# Side-chain changes in a nanobody against a Geodermatophilaceae ACT domain-containing protein

The target is an ACT domain-containing protein from Geodermatophilaceae.

Target sequence: MSPLPLSPVKLHITAADLPCVQRVLTLLTGRAYSLTRFEAEEAGAGRWRLSIDTMADADGAELLEARLLRLPSVLTVDLDRSTALAGAG

Starting nanobody (VHH), numbered sequentially along the chain, as is the target: QVQLQESGGGLVQAGGSLRLSCVASGRSISNFLTVWFRQAPGKERKFVAAILRSRTVYAESVKGRFTISRDNAKNTVHLQMNSLKPEDTAVYYCHSKEVGYNPRYWGKGTQVTVSS

In silico complex, binder last:
């Protein structure tokens, strides 16, 4: 009923190519996620590593992971949502 | 702990239909994000569809042909696959994760083969 509390989310994504990096950024900005860090670096063999900081509630974090996994050329998604801020009660 | 068992795979002609089931045991998965993945030989595992509560997400290649659903009374997630194409041939894996918790659960997979 009430919105769940937002907490910091750290994403680590391996992409198989550079166009995938663009697709990830487009997904995040198109869905109005609060994006505070977006870092992409080459990881060899044409692959890219992404490190991203954003905010999400618990359901939103799970759905974000699913939405990222459906993107072409996304190889792995590792999502860590801080429960310390959400669970301080 | 949660254990996942896929079933419903098999050989089917192009244009046909199959219904996959992912039955969970141990705990209810009503508050889990449940995802179907598929992996063709020699290729990367790919996302197919996901369900969390009433919300669903589909890969573009299956949208309009596949439907994910959940039967909480049977602790089961289904994937109805219609209008099957040879490119849908793969091992289909069920994956489930409780909202807010880290452990992830995987089934062993079920083979789907679509002949032309």
């Amino acid at each position: 009923m009430s919105p769940l509390p937002l907490s910091p989310v750290k994403l680590h994504i391996t992409a198989a190519d550079l166009p995938c990096v663009q697709r990830v950024l487009t997904l995040l900005t198109g869905r109005a996620y609060s994006l505070t860090r977006f870092e992409a670096e080459e990881a060899g063999a044409g692959r890219w590593r992404l490190s991203i900081d954003t905010m999400a509630d618990a359901d939103g974090a799970e759905l974000l992971e699913a939405r990222l996994l459906r993107l072409p050329s996304v190889l792995t998604v590792d999502l860590d949502r801080s429960t310390a801020l959400a669970g301080a009660g | 702990q949660v254990q996942l068992q896929e079933s419903g795979g098999g050989l089917v002609q192009a244009g046909g239909s199959l219904r996959l089931s992912c039955v969970a045991s141990g705990r209810s998965i009503s508050n889990f994000l449940t995802v179907w993945f598929r992996q063709a030989p020699g290729k990367e595992r790919k996302f197919v569809a996901a369900i969390l509560r009433s919300r669903t997400v589909y890969a573009e290649s299956v949208k309009g042909r596949f439907t994910i659903s959940r039967d909480n009374a049977k602790n089961t997630v289904h994937l109805q696959m219609n209008s099957l194409k040879p490119e849908d041939t793969a091992v289909y894996y069920c994956h489930s994760k409780e909202v807010g918790y880290n452990p992830r659960y995987w089934g062993k997979g079920t083979q789907v083969t679509v002949s032309s």

Every structure and outcome here is a computed prediction, with nothing measured in the lab.

## 1. R104E

With R104E in CDR3, predicted affinity is lower than for the starting design, which remains the parent sequence. Binder Arg104 forms a salt bridge with target Glu65, whereas the glutamate candidate cannot be placed reliably on the target. The charge reversal probably turns an attraction into a repulsion between two acidic side chains.

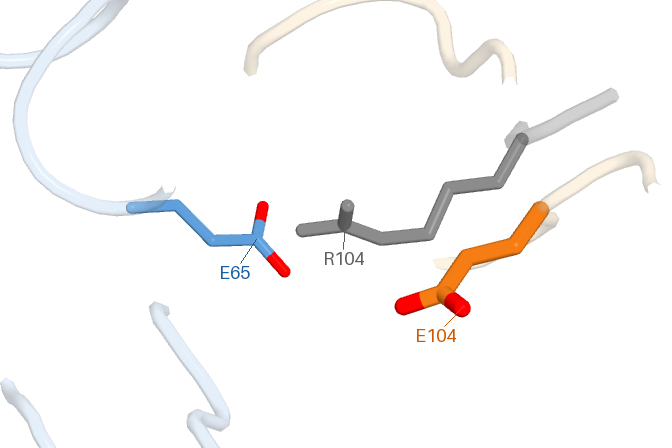
R104E beside target Glu65, with the old side chain in gray, the new one in orange and the target residue in blue. These views use one predicted model apiece and draw its polar contacts as dashes; some don't hold up in repeat predictions, and the text doesn't count them.

## 2. A50T

The CDR2 change A50T comes out behind in the prediction. Binder Ala50 only grazes target Ala66, and with threonine there is no dependable model of the complex. The space facing this target helix may be too tight for a branched side chain, or poorly suited to a hydroxyl group.

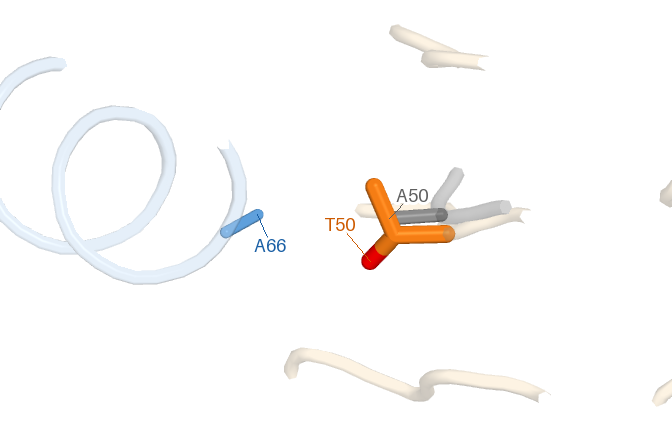
A50T shown with target Ala66.

## 3. I29L

I29L, in CDR1, comes out ahead in the prediction and is carried forward. Neither isoleucine nor leucine keeps a stable contact with the target. Elsewhere, binder Lys63 now lies near target Arg70, a pairing of positive charges that would not be expected to help. The contacts do not explain the gain.

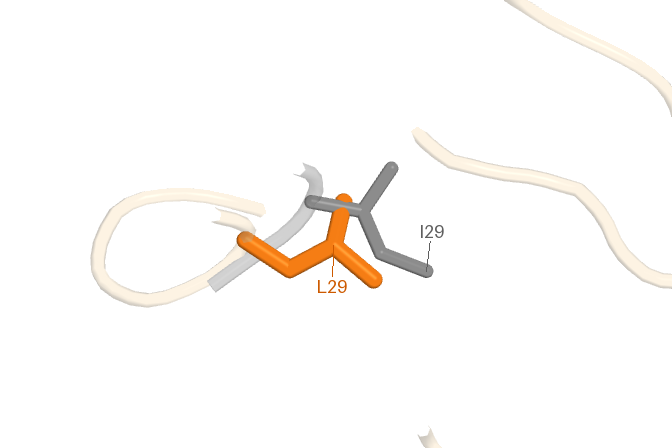
I29L, with no target residue near enough to draw.

## 4. R55N/K97R/G100N

Predicted affinity is much lower for R55N/K97R/G100N, and none of these changes is kept. In the parent sequence, CDR2 Arg55 rests on target Leu63 near the like-charged Arg67. In CDR3, Lys97 lies against target Glu62 and forms a salt bridge with it, while Gly100 brushes target Glu62 and Thr83.

The candidate has no reliable bound arrangement. A bulkier charged group at 97 or the loss of glycine's flexibility might disturb CDR3, but the effects of the three changes cannot be separated.

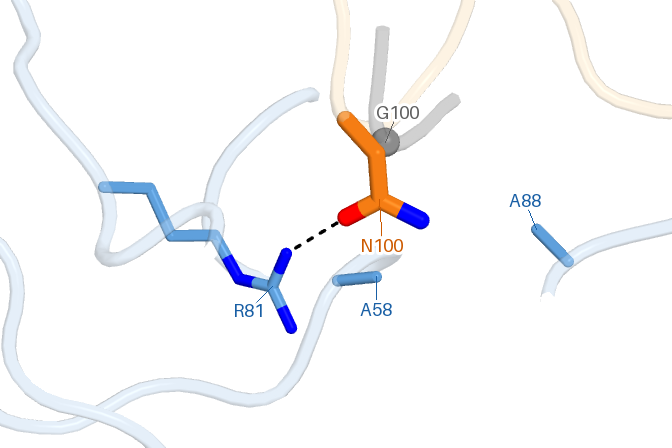
G100N shown with target Ala58, Arg81 and Ala88.

## 5. V57I

V57I in CDR2 gives higher predicted affinity and joins I29L in the parent sequence. Like valine, isoleucine lies against target Arg67 and Arg70, and the backbone of neighboring binder Tyr58 now hydrogen bonds to that same Arg70. Arginine has a nonpolar stretch below its charged tip, so the extra carbon may improve the fit there and help position the adjacent backbone.

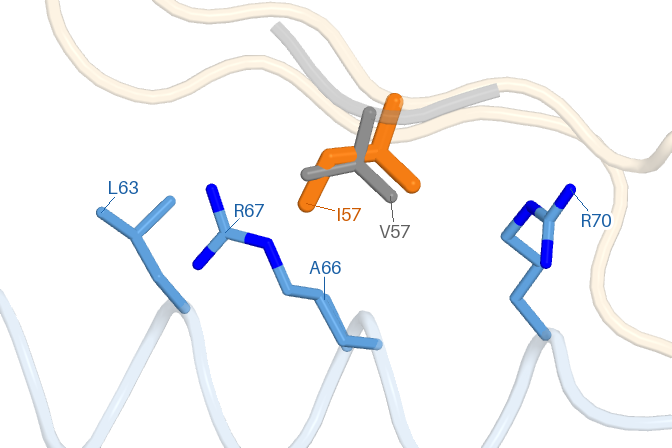
V57I among target Leu63, Ala66, Arg67 and Arg70.

## 6. L33V

The candidate with L33V in CDR1 falls behind the parent sequence in the prediction. Valine still touches target Glu62, as leucine does, but binder Ile57 loses its contact with target Arg70. The shorter side chain may let the nanobody settle a little differently, at a cost elsewhere on the helix.

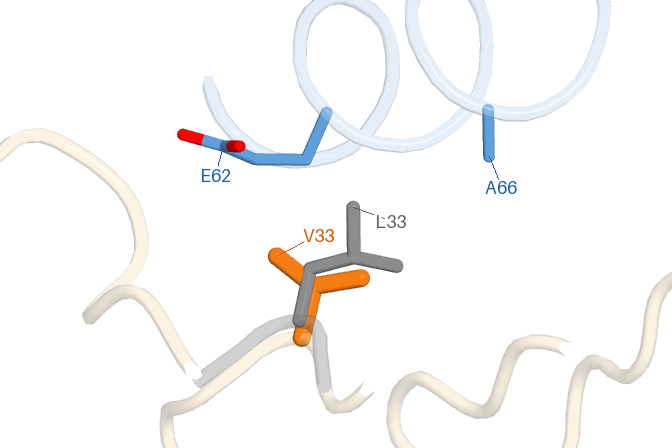
L33V next to target Glu62 and Ala66.

## 7. L52F

For L52F in CDR2, predicted affinity is far lower. Binder Leu52 sits against target Asp59 and Leu63, and phenylalanine keeps these contacts while also reaching target Glu62. Further along the helix, however, binder Phe47 separates from target Ala66, binder Ile57 leaves target Arg67, and binder Tyr58 loses its backbone hydrogen bond to target Arg70. The ring plausibly acts as a wedge, gaining local contact while displacing the rest of the binding face.

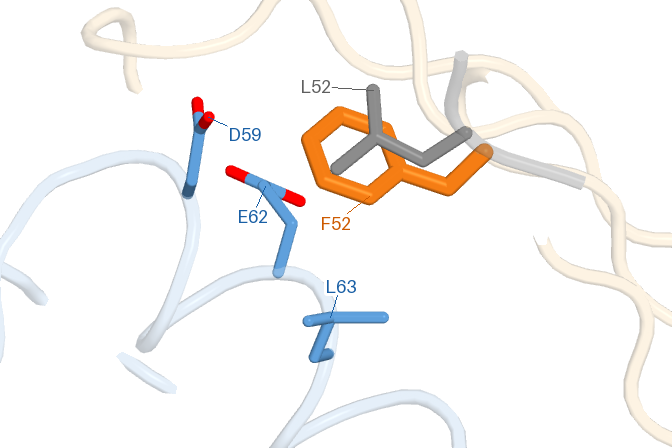
L52F shown with target Asp59, Glu62 and Leu63.

## 8. A59Q

A59Q in CDR2 leaves predicted affinity about the same and is not adopted. Binder Ala59 makes only glancing contact with target Arg70, while glutamine hydrogen bonds to that residue's backbone. At the same time, binder Ile57 stops resting on target Arg70, so the gain and the loss may cancel.

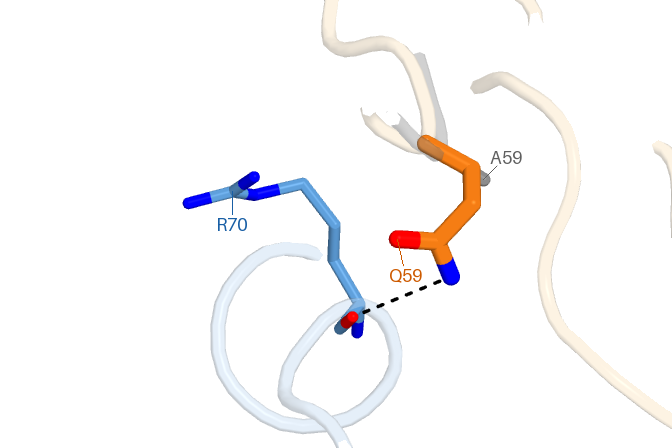
A59Q beside target Arg70.

## 9. N102F

The CDR3 change N102F comes out roughly level in the prediction, and the parent sequence stands. Binder Asn102 has no lasting target contact. Phenylalanine lies against target Ala84 and Leu85 and forms a backbone-to-backbone hydrogen bond with the latter. These residues are near the end of the target chain, which may be too mobile for contacts there to add much.

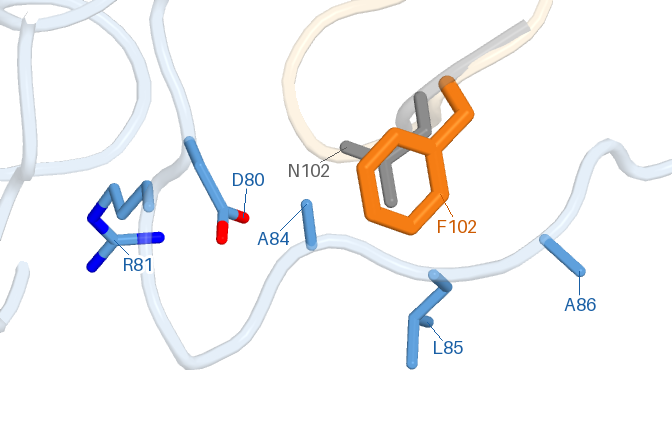
N102F with target Asp80, Arg81, Ala84, Leu85 and Ala86.

## 10. Y58E

Predicted affinity is essentially unchanged by Y58E in CDR2, so tyrosine stays. Both residues hydrogen bond to target Arg70 through their backbone, which probably explains why such a different side chain is tolerated. Binder Val99 loses its contact with target Glu62 at no evident net cost.

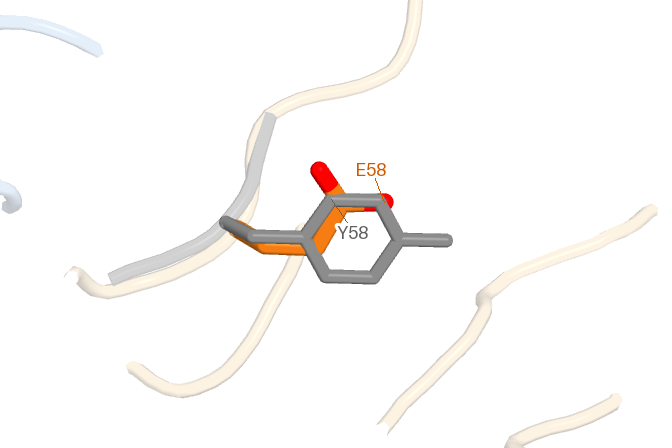
Y58E, with no target residue close enough to appear.

## 11. R53P

R53P in CDR2 puts the candidate behind in the prediction. Binder Arg53 forms a salt bridge with target Asp59, while proline has no consistent partner. Contacts also disappear between binder Phe47, Leu52 and Ile57 and target Ala66, Asp59 and Arg67, respectively.

In exchange, binder Leu52 reaches target Glu62, and binder Asn102 touches target Asp80 and hydrogen bonds to the backbone of target Arg81. These additions apparently do not make up for the lost charge pair and helix contacts. Proline's constrained backbone may also reshape the loop.

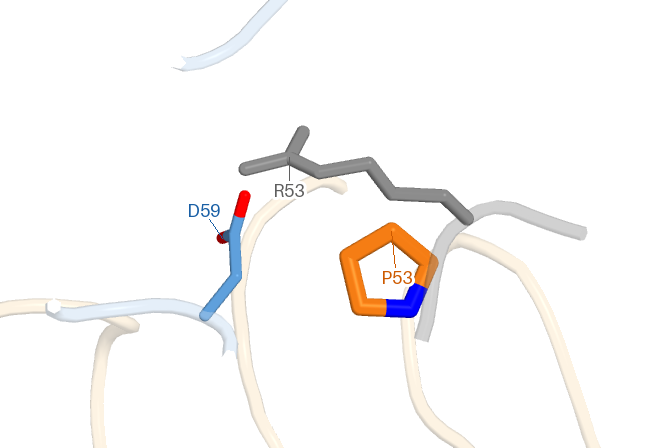
R53P next to target Asp59.

## 12. R53G/T56G/N102S

Together, R53G/T56G/N102S come out far behind in the prediction, with no trustworthy placement on the target. Of the binder residues replaced, only Arg53 has a steady contact, its salt bridge to target Asp59. Losing it is a plausible cause, and two new glycines could also loosen CDR2, but this candidate isolates none of the changes.

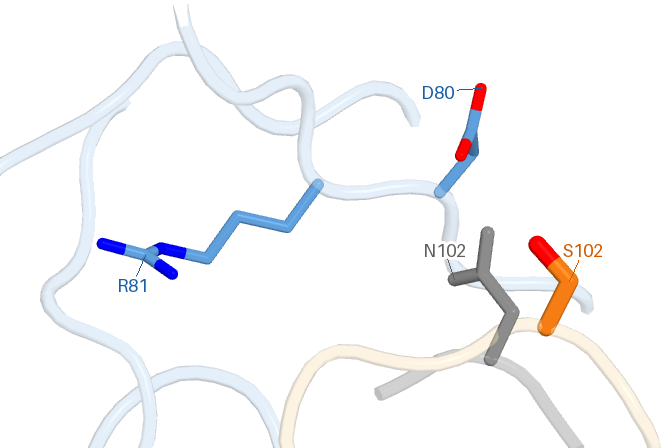
N102S shown with target Asp80 and Arg81.

## 13. K97H

With K97H in CDR3, predicted affinity is much lower. Histidine still lies against target Glu62, but a hydrogen bond replaces lysine's salt bridge. Binder Tyr58 also loses its backbone hydrogen bond to target Arg70, and binder Val99 no longer touches target Asp59. Histidine is shorter than lysine and mostly uncharged at neutral pH, which suggests that this site needs a well-placed positive charge.

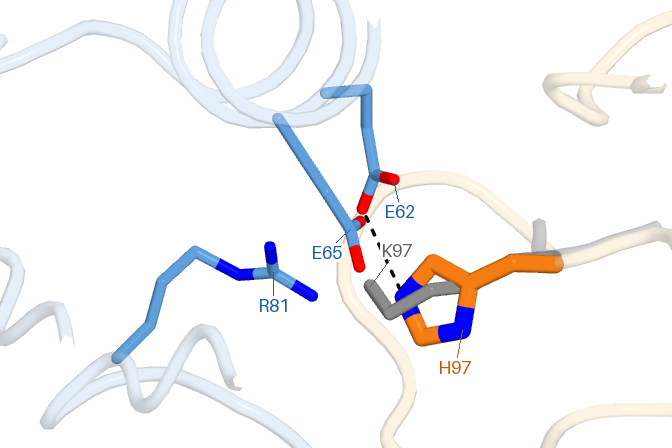
K97H among target Glu62, Glu65 and Arg81.

## 14. L33V/R55E/N102S

The candidate carrying L33V/R55E/N102S comes out ahead in the prediction, and all three changes enter the parent sequence. Binder Glu55 keeps the contact that arginine makes with target Leu63, and it replaces a like-charge encounter with target Arg67 with a salt bridge. Binder Val33 touches target Glu62 as leucine does, and binder position 102 has no stable contact before or after.

The charge reversal is the most plausible source of the gain, particularly as L33V alone comes out behind in candidate 6. R55E is not tested by itself, however, so the result belongs to the combination.

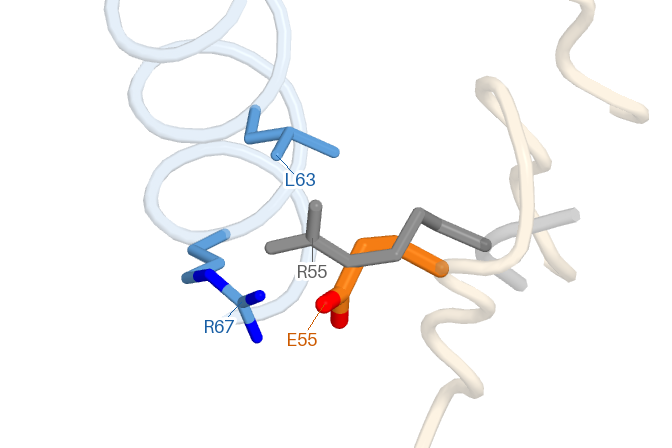
R55E beside target Leu63 and Arg67.

## 15. L52Y

L52Y in CDR2 falls far behind the new parent sequence in the prediction. Leucine fits against target Asp59 and Leu63, whereas tyrosine yields no convincing bound model. Taken with the phenylalanine result, this suggests that an aromatic ring is too large or the wrong shape for the site.

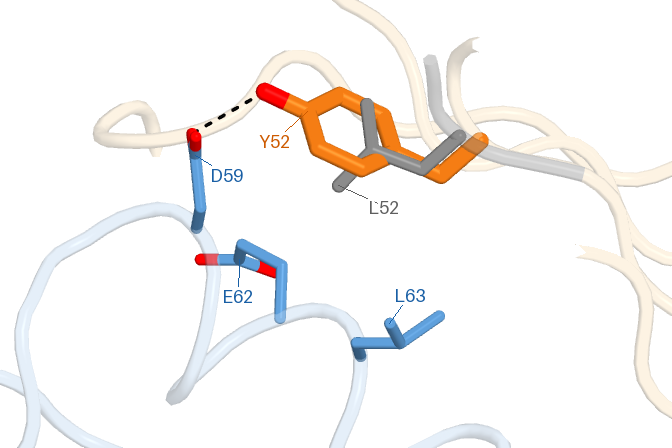
L52Y with target Asp59, Glu62 and Leu63.

## 16. L52G

For L52G, at the same CDR2 position, predicted affinity is far lower. Glycine removes the side chain that meets target Asp59 and Leu63, and the position of the nanobody becomes uncertain. Excess bulk cannot explain this result, so the site seems to need filling by something close to leucine in size and shape. Added loop flexibility may contribute too.

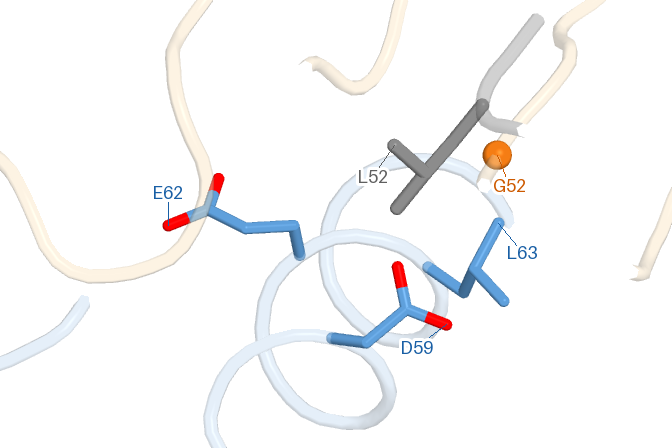
L52G next to target Asp59, Glu62 and Leu63.

## 17. Y101E

Y101E in CDR3 makes little difference to predicted affinity and is not kept. Binder Tyr101 hydrogen bonds to the backbone of target Gly87, while glutamate finds no steady partner. The backbone of binder Gly100 gains a hydrogen bond to target Glu62. Either this compensates, or the bond to the target's tail contributes little to begin with.

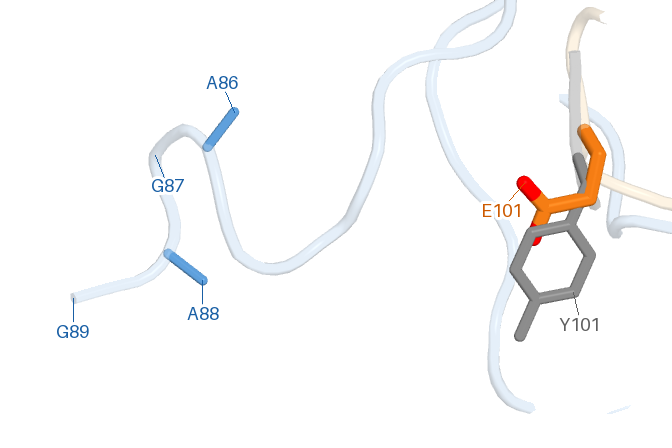
Y101E shown with target Ala86, Gly87, Ala88 and Gly89.

## The final design

The best design overall is candidate 14, which carries I29L/L33V/R55E/V57I/N102S relative to the start. Its predicted affinity is much higher than that of the starting nanobody, and its interface is modelled with confidence.

Final sequence: QVQLQESGGGLVQAGGSLRLSCVASGRSLSNFVTVWFRQAPGKERKFVAAILRSETIYAESVKGRFTISRDNAKNTVHLQMNSLKPEDTAVYYCHSKEVGYSPRYWGKGTQVTVSS

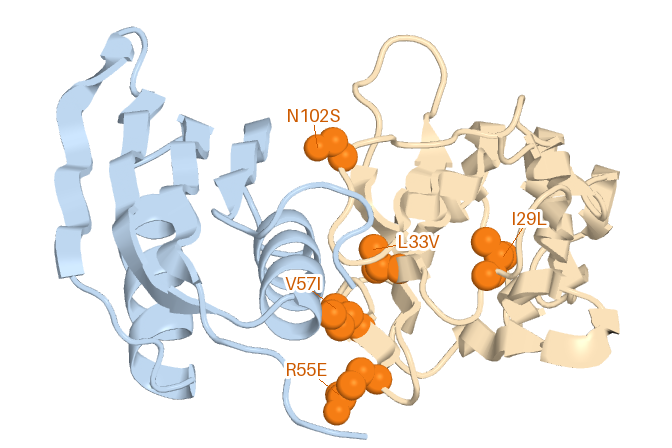
The whole final complex, with the target in pale blue, the binder in pale orange and the side chains that differ from the start as orange spheres.

## What this target wants from a binder

The predictions favor a binder that matches the charges along the target's helical stretch from Ala58 to Arg70. The acidic end takes positive side chains, with binder Arg53, Lys97 and Arg104 pairing with target Asp59, Glu62 and Glu65, respectively. The basic end takes negative ones in the final design, where binder Glu55 pairs with target Arg67 and framework Glu60 with target Arg70.

Around these charges, the predictions favor nonpolar side chains of a fitting size. Leucine is the best residue tried at binder position 52, against target Asp59 and Leu63, and isoleucine is preferred to valine at 57, against the target arginines. Binder Val33 and Val99 both meet target Glu62. Framework Phe37 and Phe47 cover target Leu69, with Phe47 also reaching target Ala66 and Arg70, although neither phenylalanine is varied. Leucine is favored at binder position 29 without a contact to explain it, while positions 58, 59, 101 and 102 tolerate the single changes tried.

The predictions argue against removing the binder's positive charges at 53, 97 or 104, placing an aromatic ring or glycine at 52, or enlarging Ala50 to threonine. They show no clear reward for extra contacts with the target's tail, and favor keeping the charge pairs and close fit along the helix.